The target is the RNase H type-1 domain-containing protein from Paenibacillus, or possibly one domain of it: MNLTKDKLIKKAFANPRFRQNIFNTGTCFLYCDYAGFAVQNNYGAACCFVYNREINVTAKKLIIEKDRGSNYGELLAILYSLEILTKSLSEHQPKIAVIYTDCSSISRILSRSYFQNQHDENCRDEILASLDHLNKSFPEVQVSIKYISKHKKNNYLHRIAHNAAREAASQHSGVE

The starting binder is a nanobody: EVQLVESGGGLVQAGGSLRLSCVASGIKSSLRTNAWYRQPPGNERDWVATIFIFLPFYADSVKGRFTVSRDNAKNTLYLQMNSLEPEDTATYYCWDIGRSIWGQGTLVTVSS

Predicted complex (target, then binder):
């Protein structure tokens, strides 16, 4: 049931909704995801970076000593994507950058003052620090983090990130 | 109480290498954005490198020669400095961005 990266890219170009994002020259889009195999303690994060007719996928195997909470992996994927954005903005600066996440509670997590899970709180604080860095380093670029709608299976760009995260989670340590 | 302690500085000849360490105590999170700064004698602190959670970033003057890394098990940040030049002579400071905490510094002297 998993389509190849090349097939998903072709489907994204053929779909008017995603083609619009791919061809945008004023906005870049980053689709992030986290995947893991809890029994094997194998996890990965990925970013599908879409800008100016290009789709660039990066992924990283995560070394997590213990699974923390239901949102921790999704927060790590957001962090990873913010760092990919920081690297890209040193070369090209659109006016708007949008990070799409599977974390439905992301707006609440970014603004709330109380956390039951300290690891989630620390990850949220690092996201805020990364956003602050971006704002200071690239003040002309508006950066936002948005939740993806419920129909993620039909989002070919998000599926590319998902598959890349699963693939990175399965890699042996030391690939990099 | 959070503290950062740098070590590994010393005297080295031009072309040589050093590895600086920054040990953190009192920090309970492995997720940290950390930076290295340096202060040449009589000058202001200059940014050297930042390590975010996943990616490092470097000042142009040190790219290709310096490498920043982190060992979460030891709560230690490292700066590997290769191909050292006299202009690298400075007190090197470790900085924890999220907590706004500096270490006390370690002196690096590069002689010709």
């Amino acid at each position: 049931m998993n389509l190849t990266k090349d097939k998903l890219i072709k489907k994204a170009f053929a779909n008017p909704r995603f083609r619009q994002n791919i061809f945008n020259t004023g906005t870049c889009f980053l689709y992030c995801d986290y995947a893991g195999f809890a029994v094997q303690n194998n996890y990965g994060a990925a970013c599908c970076f879409v800008y100016n007719r290009e789709i660039n996928v990066t992924a990283k195997k995560l070394i997590i000593e213990k699974d923390r909470g239901s949102n921790y992996g999704e927060l790590l994927a957001i962090l990873y994507s913010l760092e990919i954005l920081t690297k890209s903005l040193s070369e090209h600066q659109p006016k708007i950058a949008v990070i799409y996440t599977d974390c439905s509670s992301i707006s609440r997590i970014l603004s709330r003052s109380y956390f039951q899970n300290q690891h989630d709180e620390n990850c949220r604080d690092e996201i805020l620090a990364s956003l602050d860095h971006l704002n200071k380093s690239f003040p002309e670029v508006q950066v936002s983090i948005k939740y993806i709608s419920k129909h993620k299976k039909n989002n070919y760009l998000h599926r590319i990130a998902h598959n890349a995260a699963r693939e990175a989670a399965s890699q042996h340590s030391g690939v990099e | 109480e959070v503290q950062l302690v740098e070590s590994g500085g010393g005297l080295v000849q031009a072309g040589g290498s050093l590895r600086l360490s920054c040990v953190a105590s009192g920090i309970k999170s492995s997720l940290r954005t950390n930076a290295w700064y340096r202060q040449p004698p009589g000058n202001e602190r200059d940014w050297v490198a930042t390590i975010f959670i996943f990616l490092p970033f470097y000042a142009d003057s040190v790219k290709g020669r310096f490498t920043v890394s982190r060992d979460n098990a030891k709560n230690t940040l490292y700066l590997q400095m290769n191909s050292l030049e006299p202009e690298d002579t400075a007190t090197y400071y470790c900085w924890d961005i999220g907590r706004s905490i500096w270490g006390q510094g370690t002196l690096v002297t590069v002689s010709s």

The site is mostly helical. It includes the target's hydrophobic Tyr72, Leu76, Leu79 and Tyr80 and its acidic Glu83 and Glu126, along with Lys60 and Leu62 from a strand and Arg68 from a loop. Residues are numbered sequentially along each chain, without an antibody numbering scheme. All structures and binding outcomes here are computed predictions, not measurements.

## Asparagine at 54

When it comes to asparagine in place of Phe54, predicted binding gets far worse. In the starting design, this CDR2 phenylalanine lies against the target's Lys60, Leu62, Leu76, Leu79, Tyr80 and Glu83, and its backbone hydrogen bonds to that glutamate. The variant has no dependable pose, but a small, polar amide is probably a poor match for such a greasy patch. Phe54 stays.

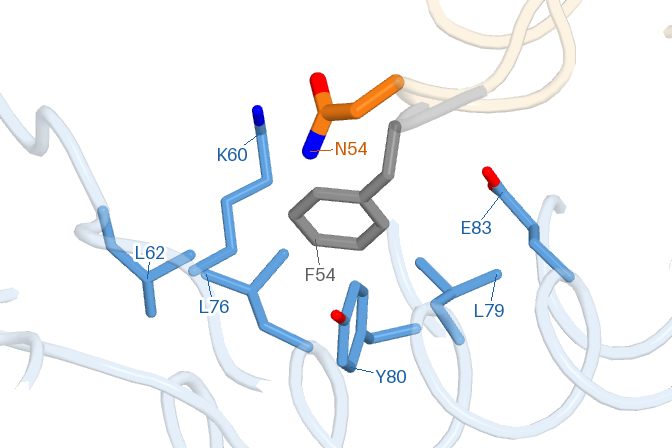
Asparagine (orange) in place of Phe54 (gray), overlaid on the earlier pose, with target residues including Leu62, Leu79 and Tyr80 in blue. Dashes in these pictures mark polar contacts in a single prediction; the text goes by what most predictions agree on, which may be fewer bonds.

## Glutamine at 57

For glutamine in place of Phe57, predicted binding is lower. The original ring, also in CDR2, rests on the target's Thr86 and Lys87. The variant cannot be placed with confidence, though glutamine would plausibly cover the carbon-rich parts of those side chains less well. The change is dropped.

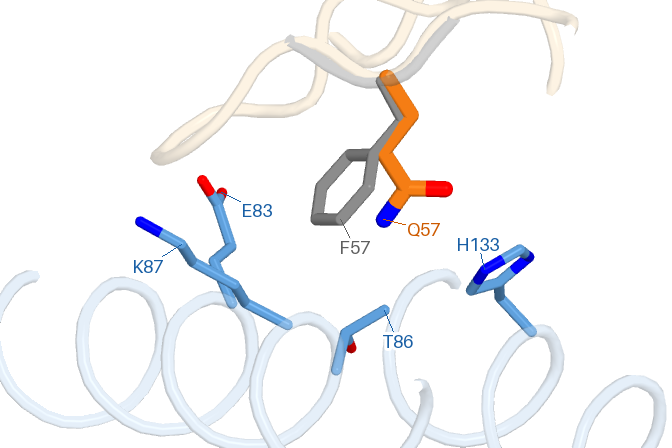
Glutamine in place of Phe57, overlaid on the earlier pose near the target's Thr86 and Lys87.

## Tyrosine at 32, histidine at 55

With tyrosine in place of Arg32 and histidine in place of Leu55, the nanobody is expected to bind less tightly. Arg32, in CDR1, only grazes the target's Glu126. Leu55, in CDR2, sits against the target's Glu83 and Ile84 and makes a backbone hydrogen bond to the former. The new contacts are uncertain, and neither change can be blamed alone. Both are discarded.

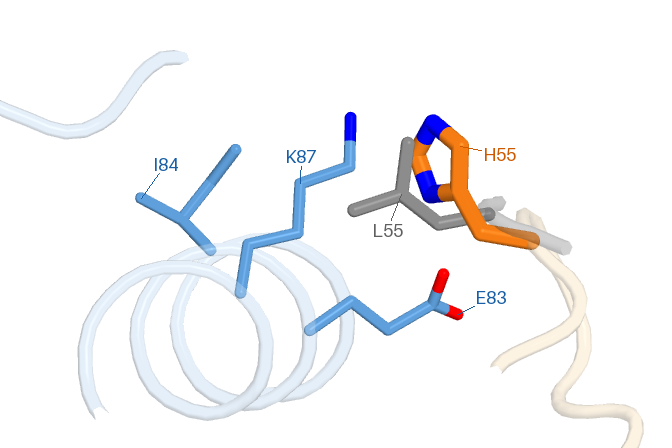
Histidine in place of Leu55, with the target's Glu83, Ile84 and Lys87.

## Tyrosine at 54, leucine at 57

The predicted outcome of tyrosine in place of Phe54 and leucine in place of Phe57 is a loss of binding. One change adds a hydroxyl to the ring on the target's leucine-rich patch, and the other removes the ring on the target's Thr86 and Lys87. Burying a hydroxyl can be costly, but no reliable pose is available to check that idea. The starting design remains the best so far.

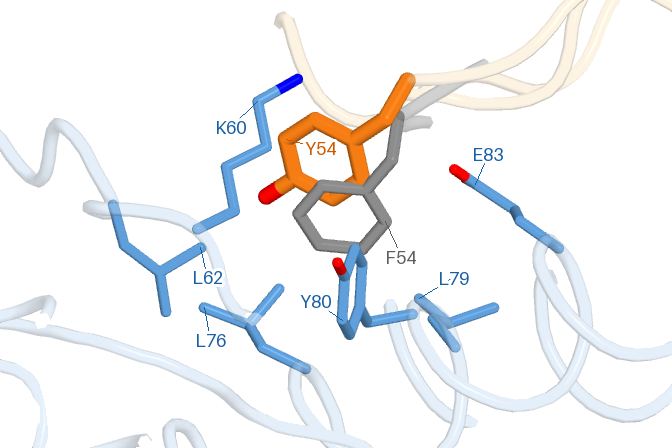
Tyrosine in place of Phe54, with the target's Leu62, Leu76, Leu79 and Tyr80.

## Isoleucine at 33

With isoleucine in place of Thr33, modelled binding gets worse. This CDR1 threonine hydrogen bonds to the target's Glu126 through both its backbone and its side chain. Isoleucine is similarly branched but has no hydroxyl, which may account for the loss, although the variant's placement is unclear. Thr33 is kept.

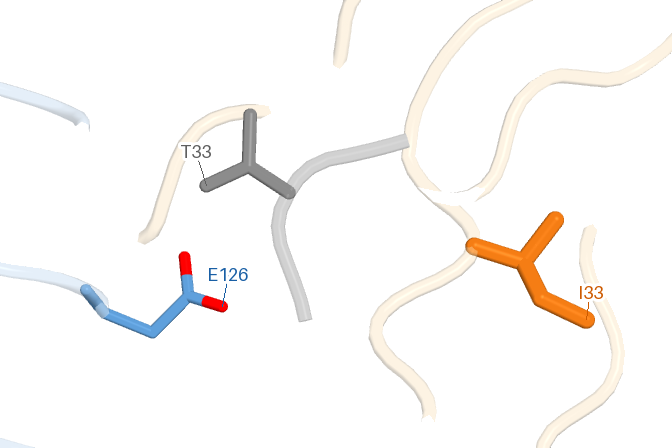
Isoleucine in place of Thr33, overlaid on the earlier pose beside the target's Glu126.

## Glutamate at 30, lysine at 100

For glutamate in place of Ser30 and lysine in place of Ser100, predicted binding is higher. Neither serine has a consistent partner on the target. Now Glu30, in CDR1, forms a salt bridge with the target's Arg68, and the binder's neighboring Leu31 gains a backbone hydrogen bond to the target's Asn122. Lys100, in CDR3, still makes no lasting contact.

The new charge pair is the most visible explanation, but the changes are never tested separately. Both go forward in the best design so far.

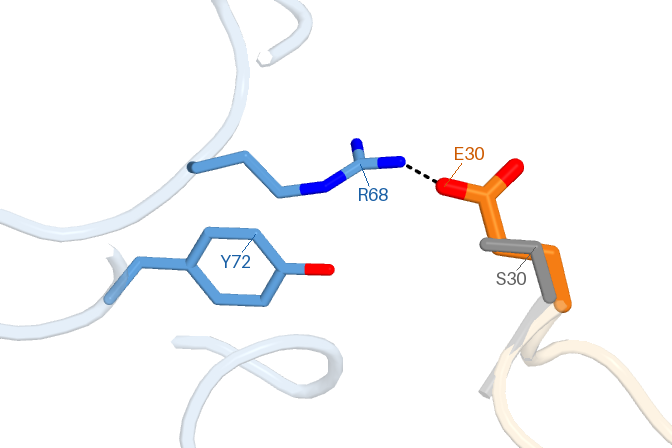
Glutamate in place of Ser30, with the target's Arg68 and Tyr72.

## Threonine at 29, lysine at 31

With threonine in place of Ser29 and lysine in place of Leu31, the nanobody is predicted to bind far less tightly. In CDR1, Ser29 hydrogen bonds to the target's Asn122, while Leu31 nestles against the target's Tyr72, Leu76 and Cys123. No convincing pose emerges. A charge in that hydrophobic spot is a likely problem, though the threonine may contribute too. Neither change is kept.

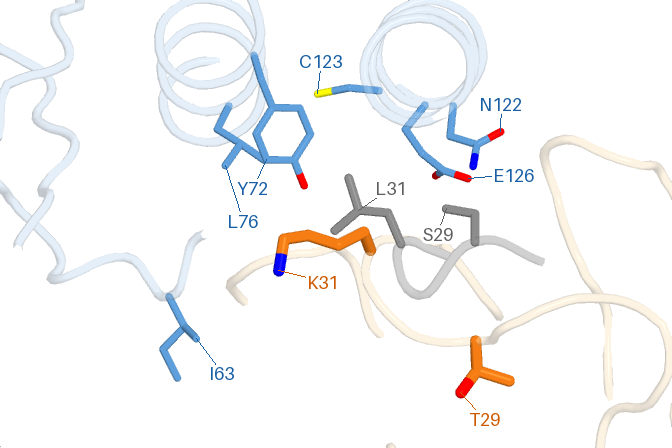
Lysine in place of Leu31 and threonine in place of Ser29, with the target's Tyr72, Leu76, Asn122 and Cys123.

## Tryptophan at 28, isoleucine at 54

The computed outcome of tryptophan in place of Lys28 and isoleucine in place of Phe54 is a large loss of binding. Lys28, in CDR1, has no regular contact to lose, whereas Phe54 spans the target's strand and helix, from Leu62 to Tyr80. Isoleucine may lack the reach and flat face for that job, but the pose is unresolved and the bulky tryptophan could also interfere. The pair is set aside.

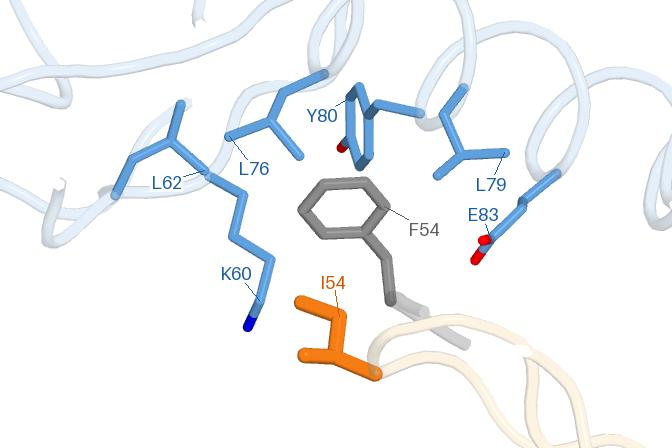
Isoleucine in place of Phe54, overlaid on the earlier pose with the target's Leu62, Leu79 and Tyr80.

## Tyrosine at 32

When it comes to tyrosine in place of Arg32 on its own, predicted binding gets worse. Where arginine just brushes the target's Glu126, tyrosine hydrogen bonds to the target's His119 and leans on its Asn122. However, the pose shifts. The binder's Leu31 loses its contact with the target's Tyr72 and its backbone bond to Asn122, and the binder's Thr33 loses its backbone bond to Glu126.

The new contacts seem to cost more than they return, which may also have affected the earlier pairing with histidine at 55. Arg32 stays.

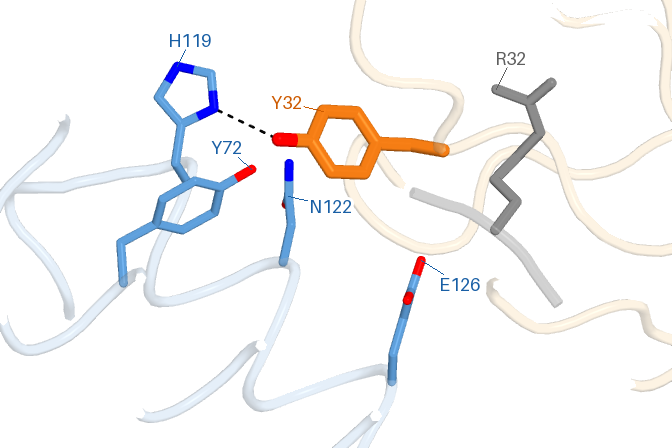
Tyrosine in place of Arg32, with the target's Tyr72, His119, Asn122 and Glu126.

## Methionine at 31

For methionine in place of Leu31, modelled binding is far lower. Leucine fits against the target's Tyr72, Leu76 and Cys123, while the methionine variant finds no trustworthy pose. Since methionine is also hydrophobic, shape probably matters here: like the lysine tried earlier, it is long, flexible and unbranched. Leu31 is retained.

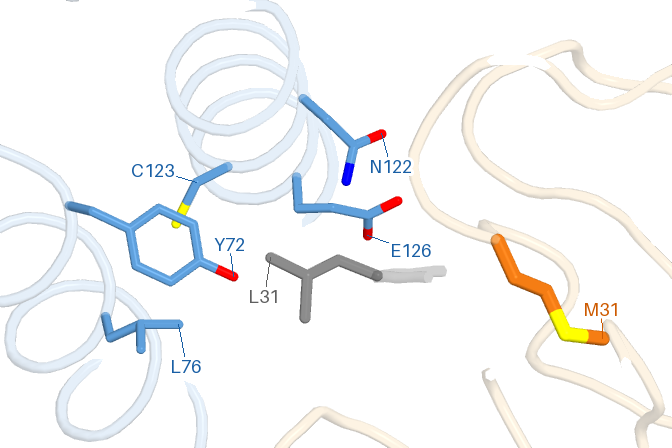
Methionine in place of Leu31, overlaid on the earlier pose with the target's Tyr72, Leu76 and Cys123.

## Lysine at 52

With lysine in place of Phe52, the nanobody is expected to bind more tightly. This CDR2 ring touches the target's Glu83 and His133, and lysine keeps only the glutamate contact. The target's Lys87 gains packing from the binder's Leu55 and a backbone hydrogen bond from its Pro56. Meanwhile CDR1 loosens, as Leu31 gives up the target's Tyr72 and its backbone bond to Asn122, and Thr33 its backbone bond to Glu126.

A positive charge may suit the acidic surroundings, but no salt bridge appears, and these mixed contacts do not clearly explain the gain. Lys52 is carried forward.

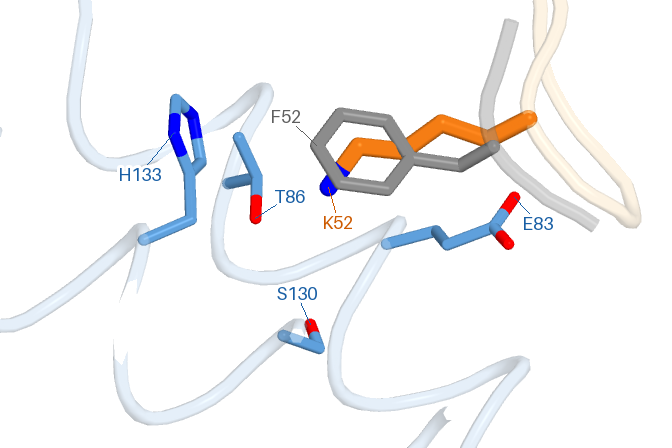
Lysine in place of Phe52, with the target's Glu83, Thr86, Ser130 and His133.

## Valine at 98

The predicted outcome of valine in place of Gly98 is an improvement in binding. Glycine makes no steady contact, while valine gives CDR3 a foothold on the target's Asp125 and Glu126. The binder's Leu31 also picks up the target's Tyr72 and Leu76 and recovers its backbone bond to Asn122. In exchange, the binder's Phe54 leaves Leu76, and the recent contacts with the target's Lys87 disappear.

Valine probably helps by filling empty space, and it may also stiffen the loop. It joins the best design so far.

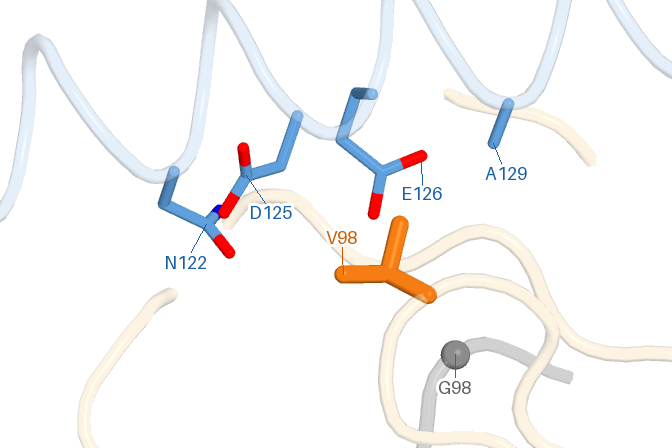
Valine in place of Gly98, with the target's Asp125, Glu126 and Ala129.

## Phenylalanine at 52

Now, with phenylalanine in place of Lys52, modelled binding gets better. The restored ring reaches the target's His133 as well as Glu83, and the binder's Phe54 returns to the target's Leu76. Against that, the binder's Leu31 and Arg99 lose hydrogen bonds to the target's Asn122, and its Lys100 comes near the like charge of the target's Lys136.

This swap has now been favored in both directions. The sequence difference is Val98, so the preference at 52 seems to depend on how CDR3 sits. Phe52 goes forward.

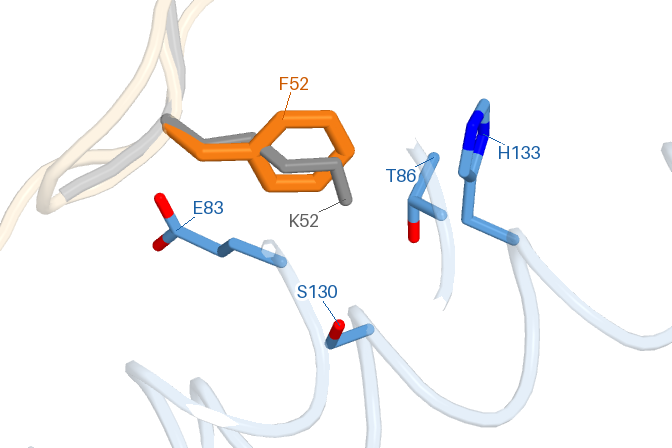
Phenylalanine in place of Lys52, with the target's Glu83 and His133.

## Methionine at 55, leucine at 97

For methionine in place of Leu55 and leucine in place of Ile97, predicted binding is higher. Met55 keeps leucine's packing and backbone hydrogen bond with the target's Glu83. In CDR3, Ile97 hardly reaches the target's Ala129, whereas Leu97 settles against both Ala129 and His133.

Moving the branch farther from the backbone may improve the fit to this helix, although methionine could share the credit. Both changes are kept.

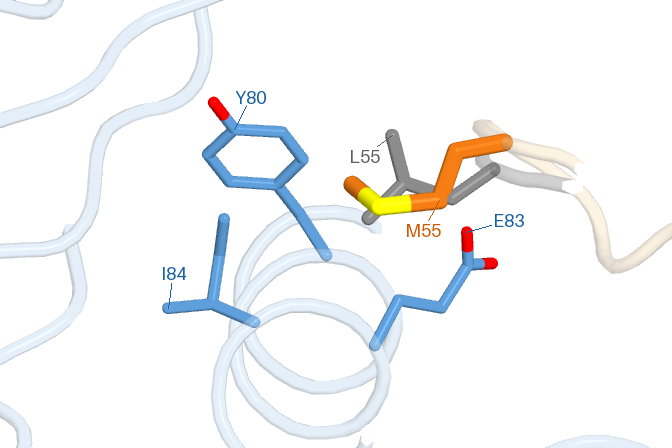
Methionine in place of Leu55, with the target's Tyr80, Glu83 and Ile84.

## Histidine at 53, tryptophan at 97

With histidine in place of Ile53 and tryptophan in place of Leu97, the nanobody is predicted to bind far less tightly. Ile53, in CDR2, bonds through its backbone to the target's Glu83 and lies against its Glu126, while Leu97 covers the target's Ala129 and His133. Either new ring could crowd the interface, but without a credible pose the cause remains open. Both changes are dropped.

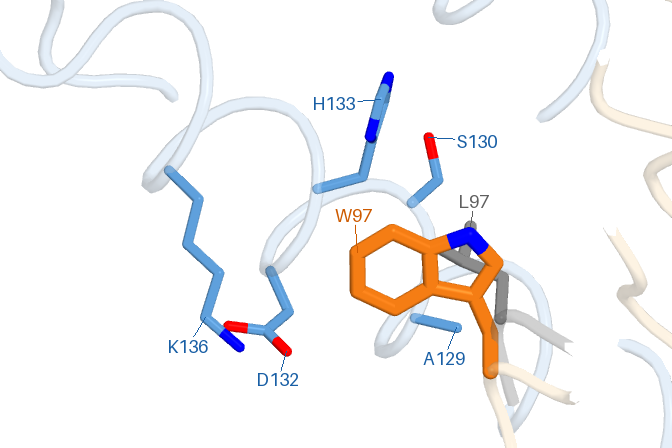
Tryptophan in place of Leu97, with the target's Ala129, Asp132, His133 and Lys136.

## Leucine at 57

The computed outcome of leucine in place of Phe57 is essentially no change in binding. Leucine rests on the target's Thr86 and Lys87 just as the ring does. Nearby, the binder's Phe52 trades the target's His133 for Thr86, its Ile53 trades Glu126 for Leu79, and its Met55 gains the target's Ile84.

Together with the glutamine result, this suggests that position 57 needs a hydrophobic side chain, though not necessarily a ring. It also points to tyrosine at 54 as the likelier problem in the earlier pairing, albeit in a different background. The best design so far keeps Phe57.

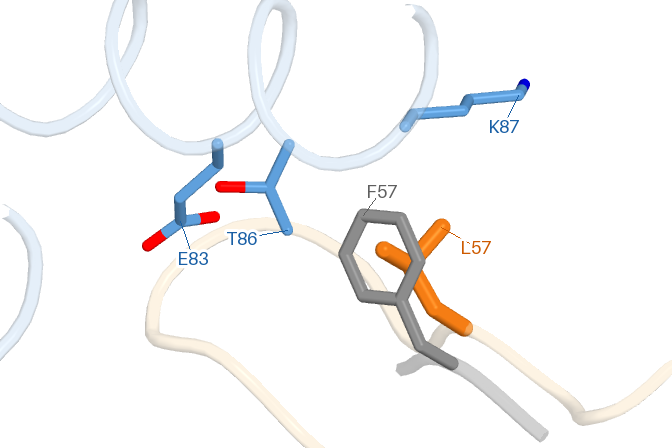
Leucine in place of Phe57, with the target's Glu83, Thr86 and Lys87.

## What this target wants

The best design overall is: EVQLVESGGGLVQAGGSLRLSCVASGIKSELRTNAWYRQPPGNERDWVATIFIFMPFYADSVKGRFTVSRDNAKNTLYLQMNSLEPEDTATYYCWDLVRKIWGQGTLVTVSS

It carries Glu30, Met55, Leu97, Val98 and Lys100, and is predicted to bind far better than the starting nanobody, with a confidently modelled interface.

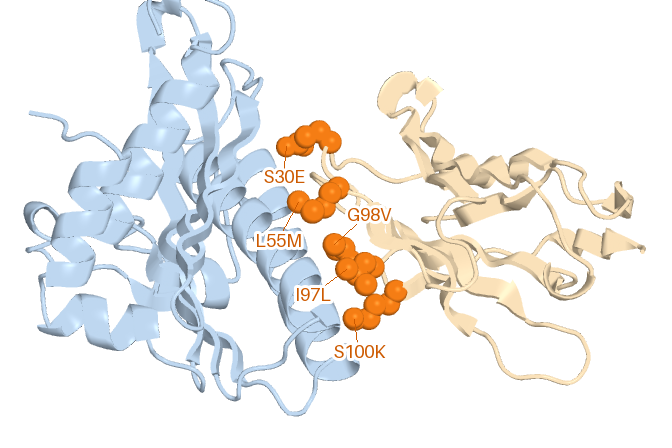
The final complex, with the target in pale blue, the binder in pale orange and the side chains that differ from the start as orange spheres.

The predictions favor hydrophobic anchors of particular shapes: the binder's Leu31 against the target's Tyr72, Leu76 and Cys123, and its Phe54 across the target's Leu62, Leu79 and Tyr80. Polar contacts surround them, with the backbone of binder residues 53 to 55 bonding to the target's Glu83, the binder's Thr33 to the target's Glu126, and its Ser29 to the target's Asn122.

Farther out, the favored design pairs an acid at 30 with the target's Arg68 and sets modest aliphatic side chains at 97 and 98 against the helix around the target's Ala129. Position 57 accepts phenylalanine or leucine, 55 accepts leucine or methionine, and 52 prefers phenylalanine to lysine once Val98 is present. The binder's Lys100 ends up in a salt bridge with the target's Asp132 but also near its Lys136, so its own value is uncertain.

The predictions argue against replacing either anchor, even with a similar residue, and against removing the hydroxyl at 33 or putting a polar amide at 57. They also disfavor rings at 53 and 97 together, and a tyrosine at 32 that gains its own contacts while its neighbors lose theirs.